Target, a DUF4325 domain-containing protein from a Candidatus Rokubacteria bacterium: MKVIRLRDYGPRMRTAVHAQQVHDQIAQALKASSRVCLDFADIESVGETFLDRSLGALVAWHGATVFRSLVFAHCSPSVAASIGKAFPQAGPIRGASRKKQPQARTALSGC

Starting design, a 77-residue minibinder: PPPELGPLPEEDIIGLIFVTEGGRPSLLLLYTDGRIVRAKVSEETMRAWREWLEEHMPEYLEAFEEFEREYREWRRQ

Structure prediction before any mutation:
Amino acid sequence: MKVIRLRDYGPRMRTAVHAQQVHDQIAQALKASSRVCLDFADIESVGETFLDRSLGALVAWHGATVFRSLVFAHCSPSVAASIGKAFPQAGPIRGASRKKQPQARTALSGC
Amino acid sequence: PPPELGPLPEEDIIGLIFVTEGGRPSLLLLYTDGRIVRAKVSEETMRAWREWLEEHMPEYLEAFEEFEREYREWRRQ
């Protein structure tokens, strides 16, 4: 399993440069059939640009099942919330399939 | 299956997020529809969660074993 220590890039993951660097490491590891651990220890925040261009790009290319090849470790609650928001909105389905999923019931099960 | 999996079938869980909150380890479930549900992992449910992961999501077992160790360390504080 490939471990990527995000703190090596700094305490705030918010730039397109960080996104590209992390994306390329993940893509390379997946091409080598390795699973990837993203270590969020000491990370204060992750930005929308970072998430969209790293994880969102992976989901768009590989589909949501790419998540099964990733481990998100040592996340703060705010970082975890940011990651969760990125996955439902990653890839083409969010914009292209705005069929007004008329989900009258919002799931209220704890998030 | 652990009792706190929620109303969706287990096949709808696509991933796990390992969280630390004020030193306390916790675990979130990410569903295919984007919902995030906190797994109710405790000393009493730990073995059931490990057994479920071994059967259904074995790719997370190594990470879960580290979570188990961290949880036990946190409990001793």

The binder's first strand pairs with the target's backbone at Phe72, His74 and Cys75. Its sheet meets target Phe67, Ala80, Ile83 and Phe87, while its second helix lies by target Arg35, Arg68 and Val71. All structures and outcomes here are computed, not measured, and real binding may differ.

Mutated residues are always the binder's, and their contact partners the target's. The parent is the best design so far.

## Candidate 1

Phe18 pairs with the target strand and packs against Val71 and Phe72; Leu30 meets Phe67 and Phe87; Leu29 has no steady partner. Which is predicted to bind more strongly, Phe18→Ile + Leu29→Tyr + Leu30→Ile or the parent?

Result: The parent, by far. The binder shifts, Ile18 trades its packing for Ala73 and loses the His74 bond, and Ile30 meets Gly84 instead. Lost hydrophobic contact probably contributes.

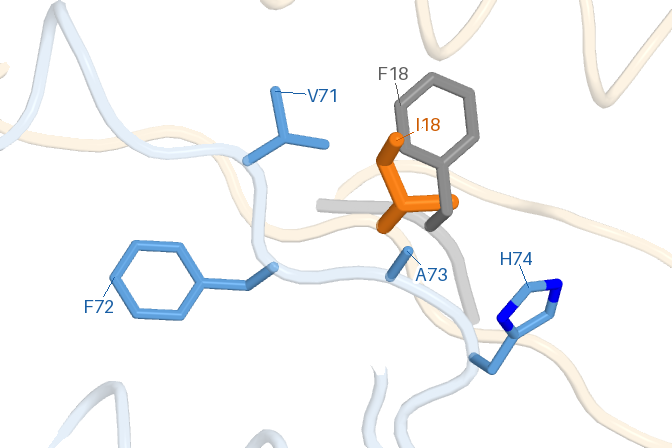
Phe18→Ile beside target Val71, Phe72, Ala73 and His74, with the old side chain gray, the new orange and the target blue. These views use one predicted model apiece and draw its polar contacts as dashes; a bond that most other predictions lack is treated as absent in the text.

## Candidate 2

Ile14 and Leu30 both contact Phe67, while Tyr60 touches Val71 and hydrogen-bonds to the backbone of Phe67 and Leu70. Is predicted binding better, worse or the same with Ile14→Met + Leu30→Gln + Tyr60→Ala?

Result: Far worse, with no reliable placement on the target. Alanine cannot make tyrosine's hydrogen bonds, and polar glutamine may suit the aromatic patch poorly.

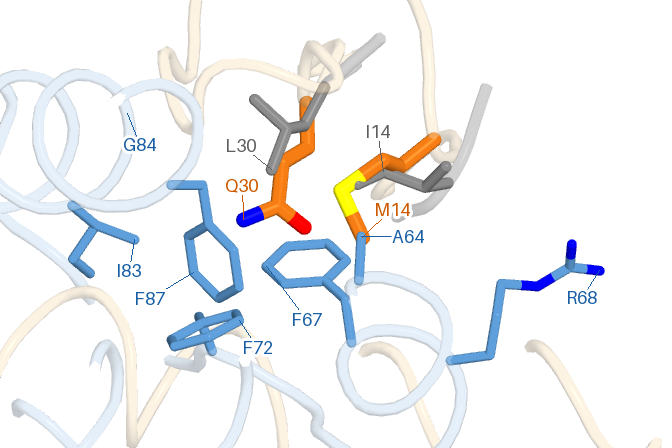
Ile14→Met + Leu30→Gln on the parent's pose, near target Phe67 and Phe87.

## Candidate 3

Gly6 and Thr32 lack steady partners; Tyr60 bonds to target backbone. Is weaker binding predicted for Gly6→Leu + Thr32→Arg + Tyr60→Gln?

Result: No, better binding is predicted, and this becomes the parent. Gln60 hydrogen-bonds to the backbone of Arg68 and Leu70, and Arg32 forms a backbone bond with Ala90. Glutamine's amide plausibly suits exposed backbone, although no mutation can be credited alone.

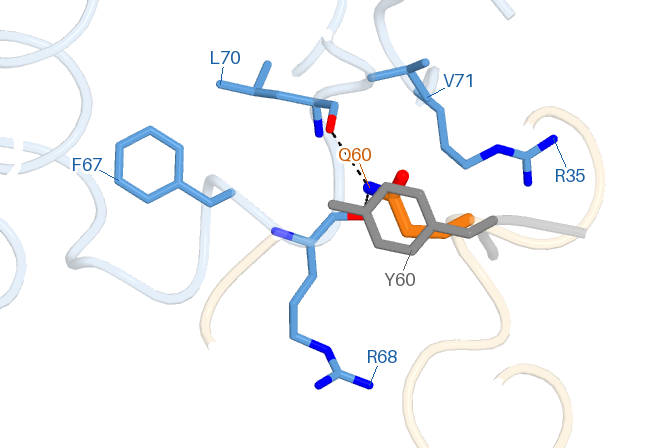
Tyr60→Gln near target Phe67, Arg68, Leu70 and Val71.

## Candidate 4

Glu21 touches Pro77, Gly34 bonds to Phe87 through the backbone, Glu59 meets Arg35 and Arg68, and Ala63 contacts Val71. How does Glu21→Ile + Gly34→Met + Glu59→Leu + Ala63→Gly rank against the parent?

Result: The parent is predicted to bind far more strongly; the candidate's position is uncertain. Leucine removes a negative charge near the arginines, and glycine may loosen the helix.

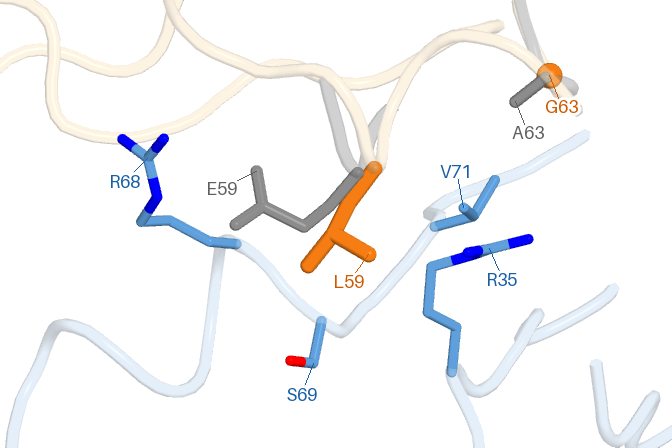
Glu59→Leu + Ala63→Gly on the parent's pose, near target Arg35, Arg68 and Val71.

## Candidate 5

Val19 rests against Cys75 and Pro77, Gly34 bonds to Phe87, and Glu59 reaches the arginines. Does Val19→Ile + Gly34→Tyr + Glu59→Asp improve, worsen or preserve predicted binding?

Result: It worsens greatly. Tyr34 gains Ala64, Phe67 and Phe87, but the binder moves, Ile19 loses Pro77, and Asp59 only grazes the arginines. Binder Ile17 and Phe18 also lose packing, suggesting that the added bulk displaces the first strand.

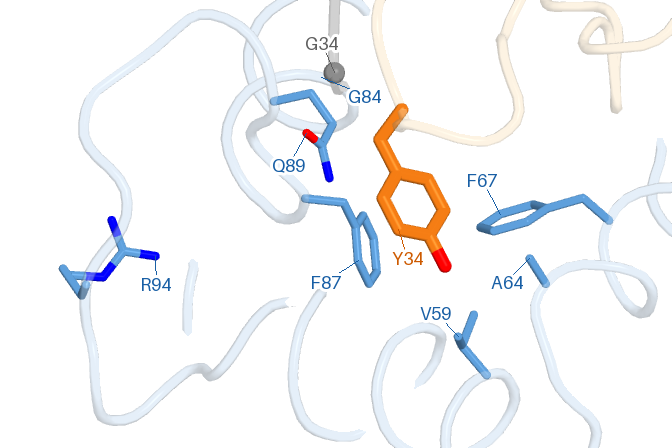
Gly34→Tyr near target Ala64, Phe67 and Phe87.

## Candidate 6

Phe18 covers Val71 and Phe72, Arg32 bonds to Ala90, and Glu66 brushes His74. Should Phe18→Met + Arg32→His + Glu66→Leu be expected to bind less well?

Result: Yes, weaker binding is expected. Met18 preserves the strand pairing but loses the packing, and the other two make no steady contact. The aromatic ring seems to add something beyond backbone bonds.

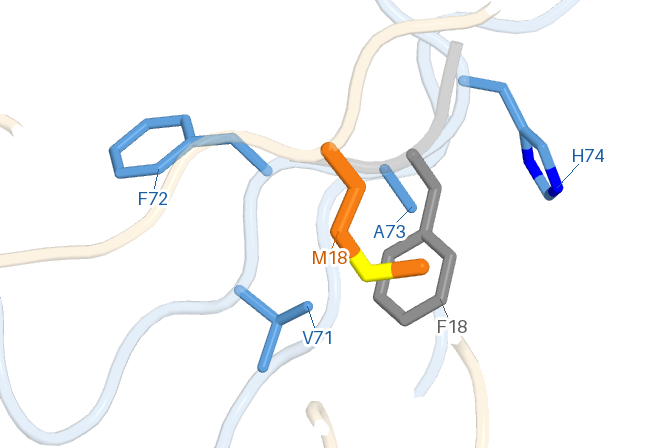
Phe18→Met beside target Val71, Phe72 and His74.

## Candidate 7

Ile17 nestles among Phe72, Cys75, Ala80 and Ile83; Glu59 contacts both arginines; Glu62 forms a salt bridge with Arg35. Which has stronger predicted binding, Ile17→Phe + Glu59→Leu + Glu62→His or the parent?

Result: The parent, by a wide margin. No dependable complex emerges. Phenylalanine may overfill the pocket, while the helix loses charges that complement the arginines.

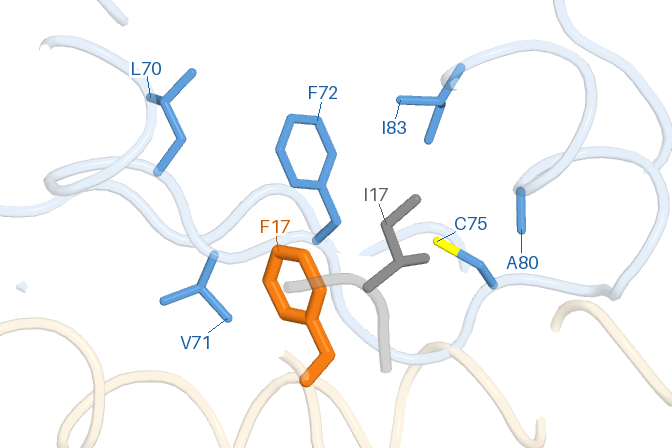
Ile17→Phe on the parent's pose, among target Phe72, Cys75, Ala80 and Ile83.

## Candidate 8

Ile14 contacts Phe67, Leu28 grazes Ala80, and Arg32 bonds to Ala90. Is Ile14→Met + Leu28→Ile + Arg32→Phe predicted to be better, worse or the same?

Result: Far worse, without a trustworthy binding arrangement. Ile14→Met also appears in candidate 2, hinting that a branched side chain fits better there, but it is never tested alone.

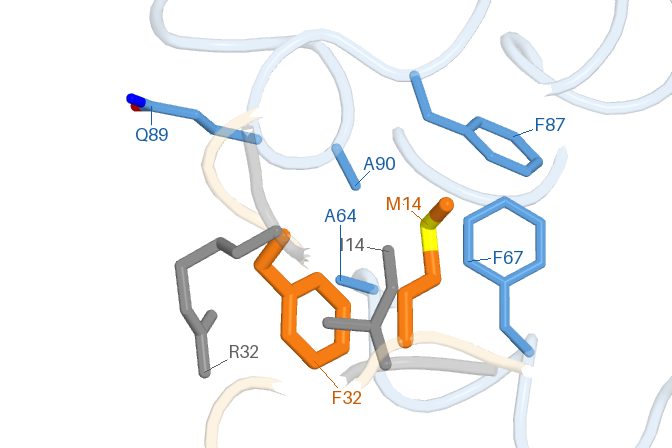
Arg32→Phe + Ile14→Met on the parent's pose, near target Phe67, Phe87 and Ala90.

## Candidate 9

Val19 contacts Cys75 and Pro77, Gly34 bonds to Phe87, and Glu59 meets the arginines; Pro58 has no steady partner. Is weaker binding expected from Val19→Leu + Gly34→Gln + Pro58→Lys + Glu59→Tyr?

Result: Yes, much weaker binding is expected, and the modelled placement is unreliable. Adding lysine while removing glutamate may make the helix less welcome beside the target's positive charges.

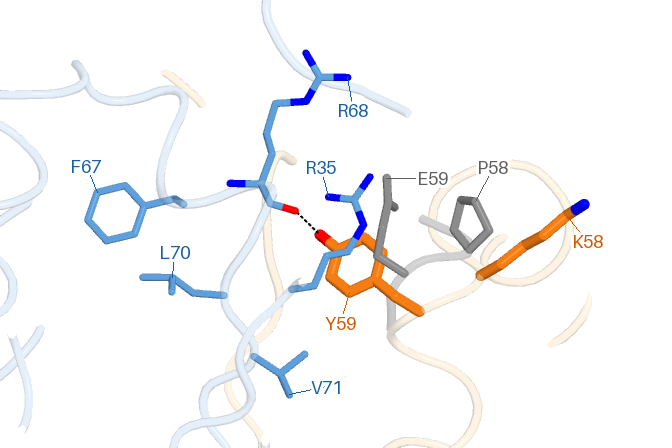
Glu59→Tyr + Pro58→Lys near target Arg35 and Arg68.

## Candidate 10

Leu30 now just brushes Gly84, Glu59 meets the arginines, Gln60 bonds to Arg68 and Leu70, and Glu70 hydrogen-bonds to His74. Where does Leu30→Met + Glu59→Phe + Gln60→Arg + Glu70→Asp rank in predicted binding?

Result: Far below the parent, with no convincing docked position. Arg60 could repel target Arg68, especially without Glu59, and aspartate may fall short of His74.

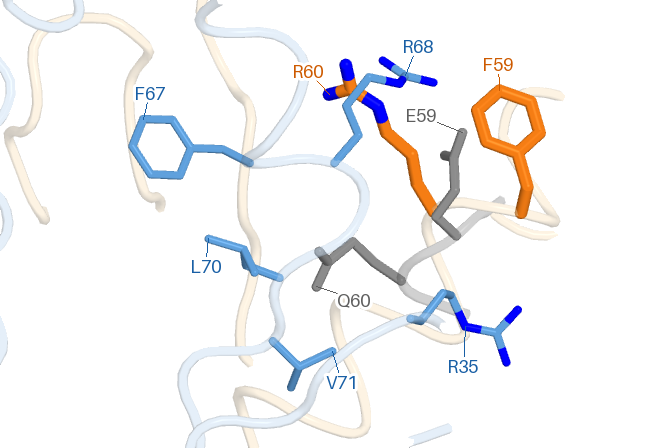
Glu59→Phe + Gln60→Arg on the parent's pose, near target Arg35, Arg68 and Leu70.

## Candidate 11

Glu21 touches Pro77, Asp33 skims Phe87 and Gln89, and Glu62 pairs with Arg35. Is predicted binding better, worse or unchanged with Glu21→Asp + Asp33→Ser + Glu62→Gln?

Result: Far worse, and the binder has no secure placement. Neutral glutamine cannot form the salt bridge, which may explain some of the loss from these modest substitutions.

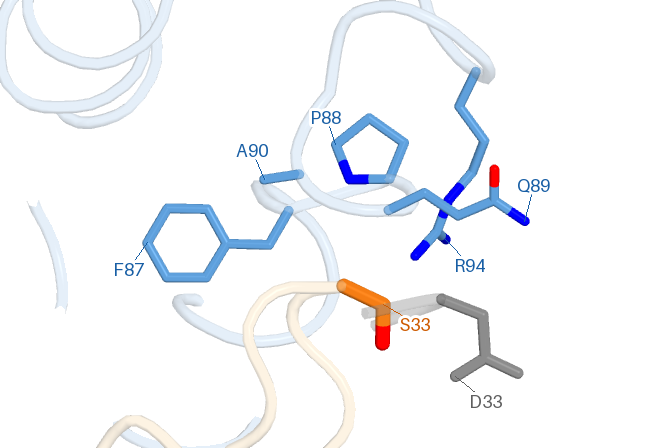
Asp33→Ser on the parent's pose, near target Phe87 and Gln89.

## Candidate 12

Ile36 rests on Gly84, while Gly15, Ala48 and Trp49 lack steady partners. Should Gly15→Gln + Ile36→Leu + Ala48→Arg + Trp49→Ile be expected to bind less well?

Result: No, better binding is expected, and this becomes the parent. Gln15 hydrogen-bonds to the Leu70 backbone and packs against Phe72 and Phe87. The binder shifts, moving its Ile14 from target Phe67 to Phe87 and Ala90. Leu36 makes only light contact, and Arg48 and Ile49 no steady one. Filling the space beside glycine is the likeliest benefit, though it is not isolated.

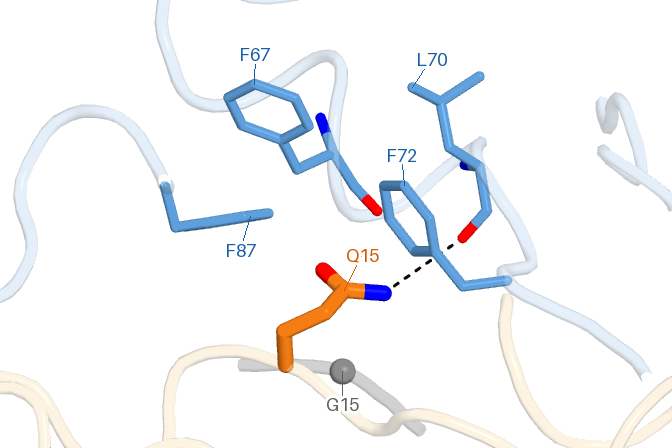
Gly15→Gln near target Leu70, Phe72 and Phe87.

## Candidate 13

Ile17 meets Cys75, Ala80 and Ile83; Phe18 covers Val71 and Phe72; Leu30 contacts Gly84 and Phe87; Glu70 bonds to His74. Which is predicted to bind more strongly, Ile17→Thr + Phe18→His + Leu30→Pro + Glu70→Leu or the parent?

Result: The parent, by far; the candidate cannot be placed reliably. Polar replacements probably weaken hydrophobic packing, and proline, lacking a backbone NH, may disrupt the second strand.

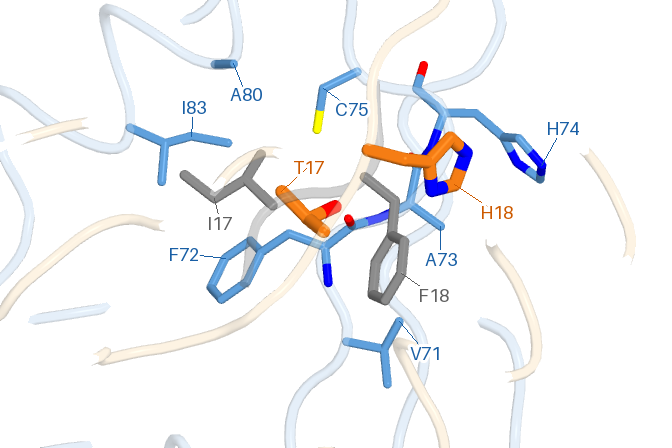
Phe18→His + Ile17→Thr on the parent's pose, near target Val71, Phe72 and Ile83.

## Candidate 14

Ile14 contacts Phe87 and Ala90, Leu28 grazes Ala80, and Leu29 has no steady partner. Does Ile14→Ala + Leu28→Ala + Leu29→Val raise, lower or preserve predicted binding?

Result: It lowers it. None of the replacements contacts the target steadily. Alanine at 14 is probably too short to cover what isoleucine does.

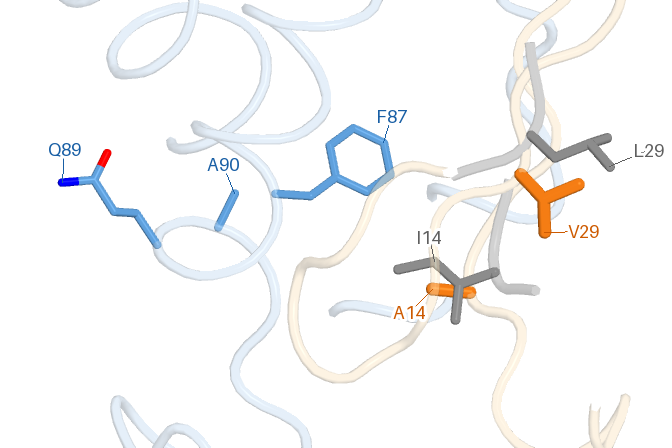
Ile14→Ala + Leu29→Val, with target Phe87, Gln89 and Ala90.

## Candidate 15

Phe18 and Ala63 contact Val71, Gly34 skims Ala90 and Gly91, and Glu59 rests against Arg68. Is weaker binding predicted for Phe18→Arg + Gly34→Met + Glu59→Trp + Ala63→Trp?

Result: Yes, far weaker binding is predicted, with no credible complex. Arginine puts charge on a hydrophobic surface, and the tryptophans may crowd the helix away.

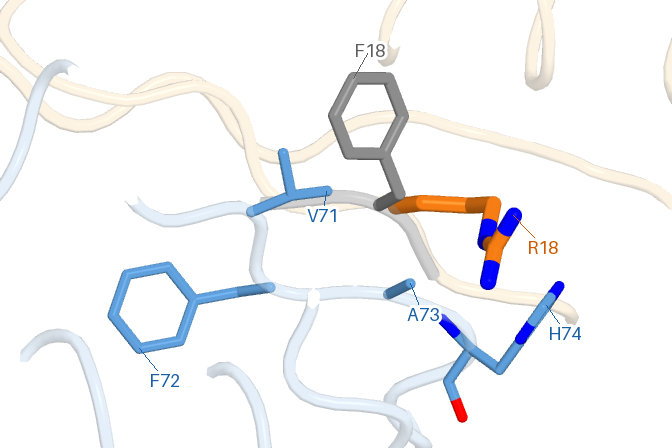
Phe18→Arg on the parent's pose, beside target Val71, Phe72 and His74.

## Candidate 16

Pro1 and Glu66 lack steady partners, and Leu28 grazes Ala80. How does Pro1→Asn + Leu28→Ala + Glu66→Arg rank against the parent in predicted binding?

Result: They look equivalent, so the parent stays. Arg66 brushes Met1, while Asn1 and Ala28 make no steady contact. Tolerance of Leu28→Ala here points toward the other mutations in candidate 14.

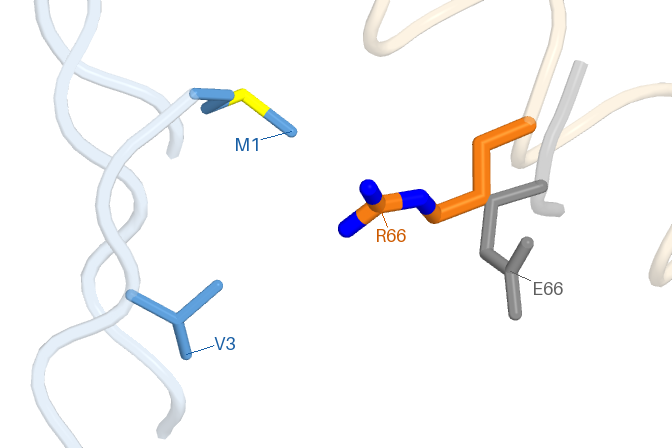
Glu66→Arg near target Met1 and Val3.

## Candidate 17

Ile14 contacts Phe87 and Ala90; Ile13 and Gly22 have no steady partners. Is Ile13→Val + Ile14→Ala + Gly22→Lys predicted to be better, worse or the same?

Result: Worse. Ala14 keeps Phe87 but loses Ala90, and the binder shifts, pulling its Gln15 off target Phe87. Together with candidate 14, this suggests that isoleucine's bulk helps seat the strand.

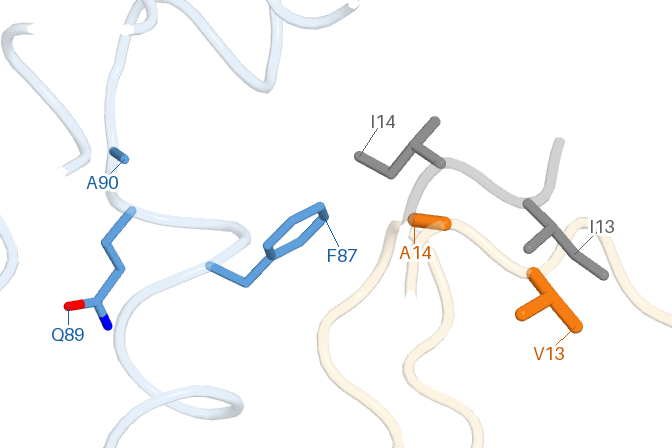
Ile14→Ala + Ile13→Val near target Phe87, Gln89 and Ala90.

## Candidate 18

Gln15 engages Leu70, Phe72 and Phe87, Gln60 bonds to target backbone, and Glu70 bonds to His74; Ser42 has no steady partner. Should Gln15→Gly + Ser42→Asp + Gln60→Phe + Glu70→Arg be expected to bind less well?

Result: Yes, much weaker binding is expected. Gly15 loses its contacts, and Phe60 packs against Arg68 and Val71 without hydrogen bonds. Arg70 still bonds to His74, but the binder moves and its Glu62 salt bridge breaks. Losing both glutamines is a plausible cause.

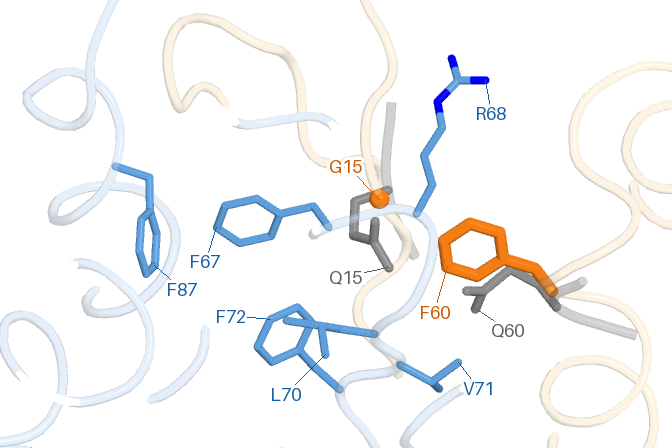
Gln60→Phe + Gln15→Gly near target Arg68, Leu70, Phe72 and Phe87.

## Candidate 19

Ile14 and Leu30 contact Phe87, Phe18 pairs with the target strand, and Met57 brushes Arg68. Which has stronger predicted binding, Ile14→Val + Phe18→Trp + Leu30→Arg + Met57→Val or the parent?

Result: The parent, by a large margin. The binder is displaced: Trp18 loses the strand pairing, Arg30 meets Pro88, and the valines only graze residues farther along the target. An oversized ring and a charge near Phe87 may both contribute.

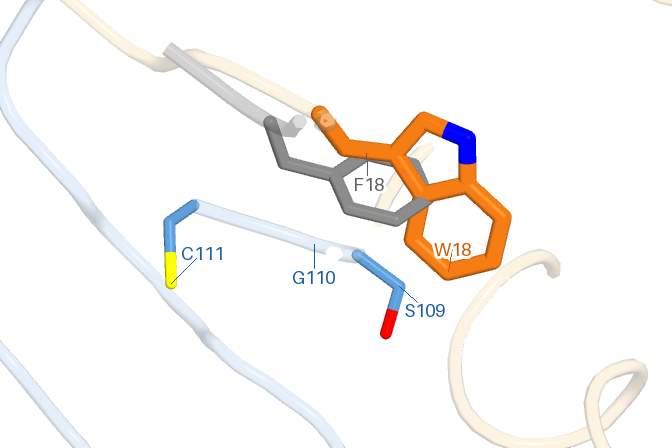
Phe18→Trp, with the parent laid onto the new pose and target Ser109, Gly110 and Cys111 drawn.

## The final design

Candidate 12 is the best overall, with a confident modelled interface and far better predicted binding than the start. It carries Gly6→Leu + Thr32→Arg + Tyr60→Gln from candidate 3, along with Gly15→Gln + Ile36→Leu + Ala48→Arg + Trp49→Ile.

Final sequence: PPPELLPLPEEDIIQLIFVTEGGRPSLLLLYRDGRLVRAKVSEETMRRIREWLEEHMPEQLEAFEEFEREYREWRRQ

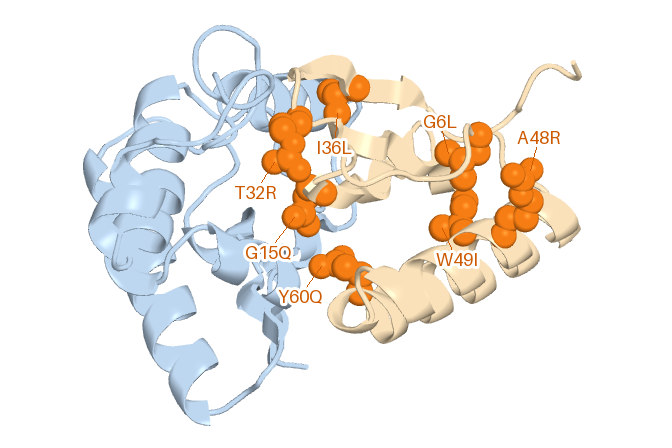
The final complex, target pale blue and binder pale orange, with side chains that differ from the start as orange spheres.

## What this target wants

The predictions favor a binder strand paired with target Phe72, His74 and Cys75 through the backbone of binder Phe18 and Thr20. Well-fitted hydrophobic side chains support it: Phe18 over target Val71 and Phe72, Ile17 against Ala80 and Ile83, Val19 against Pro77, and Ile14 and Leu30 against Phe87.

They also favor glutamines at binder positions 15 and 60, which bond to target backbone around Leu70, and glutamates at 59, 62 and 70, facing target Arg68, Arg35 and His74. Binder positions 1, 28 and 66 appear more forgiving.

The predictions argue against shrinking binder Ile14, replacing Phe18, enlarging Gly34, putting polar residues or proline at 30, and removing negative charge near the target's arginines. Because the mutations come in groups, each preference remains an inference.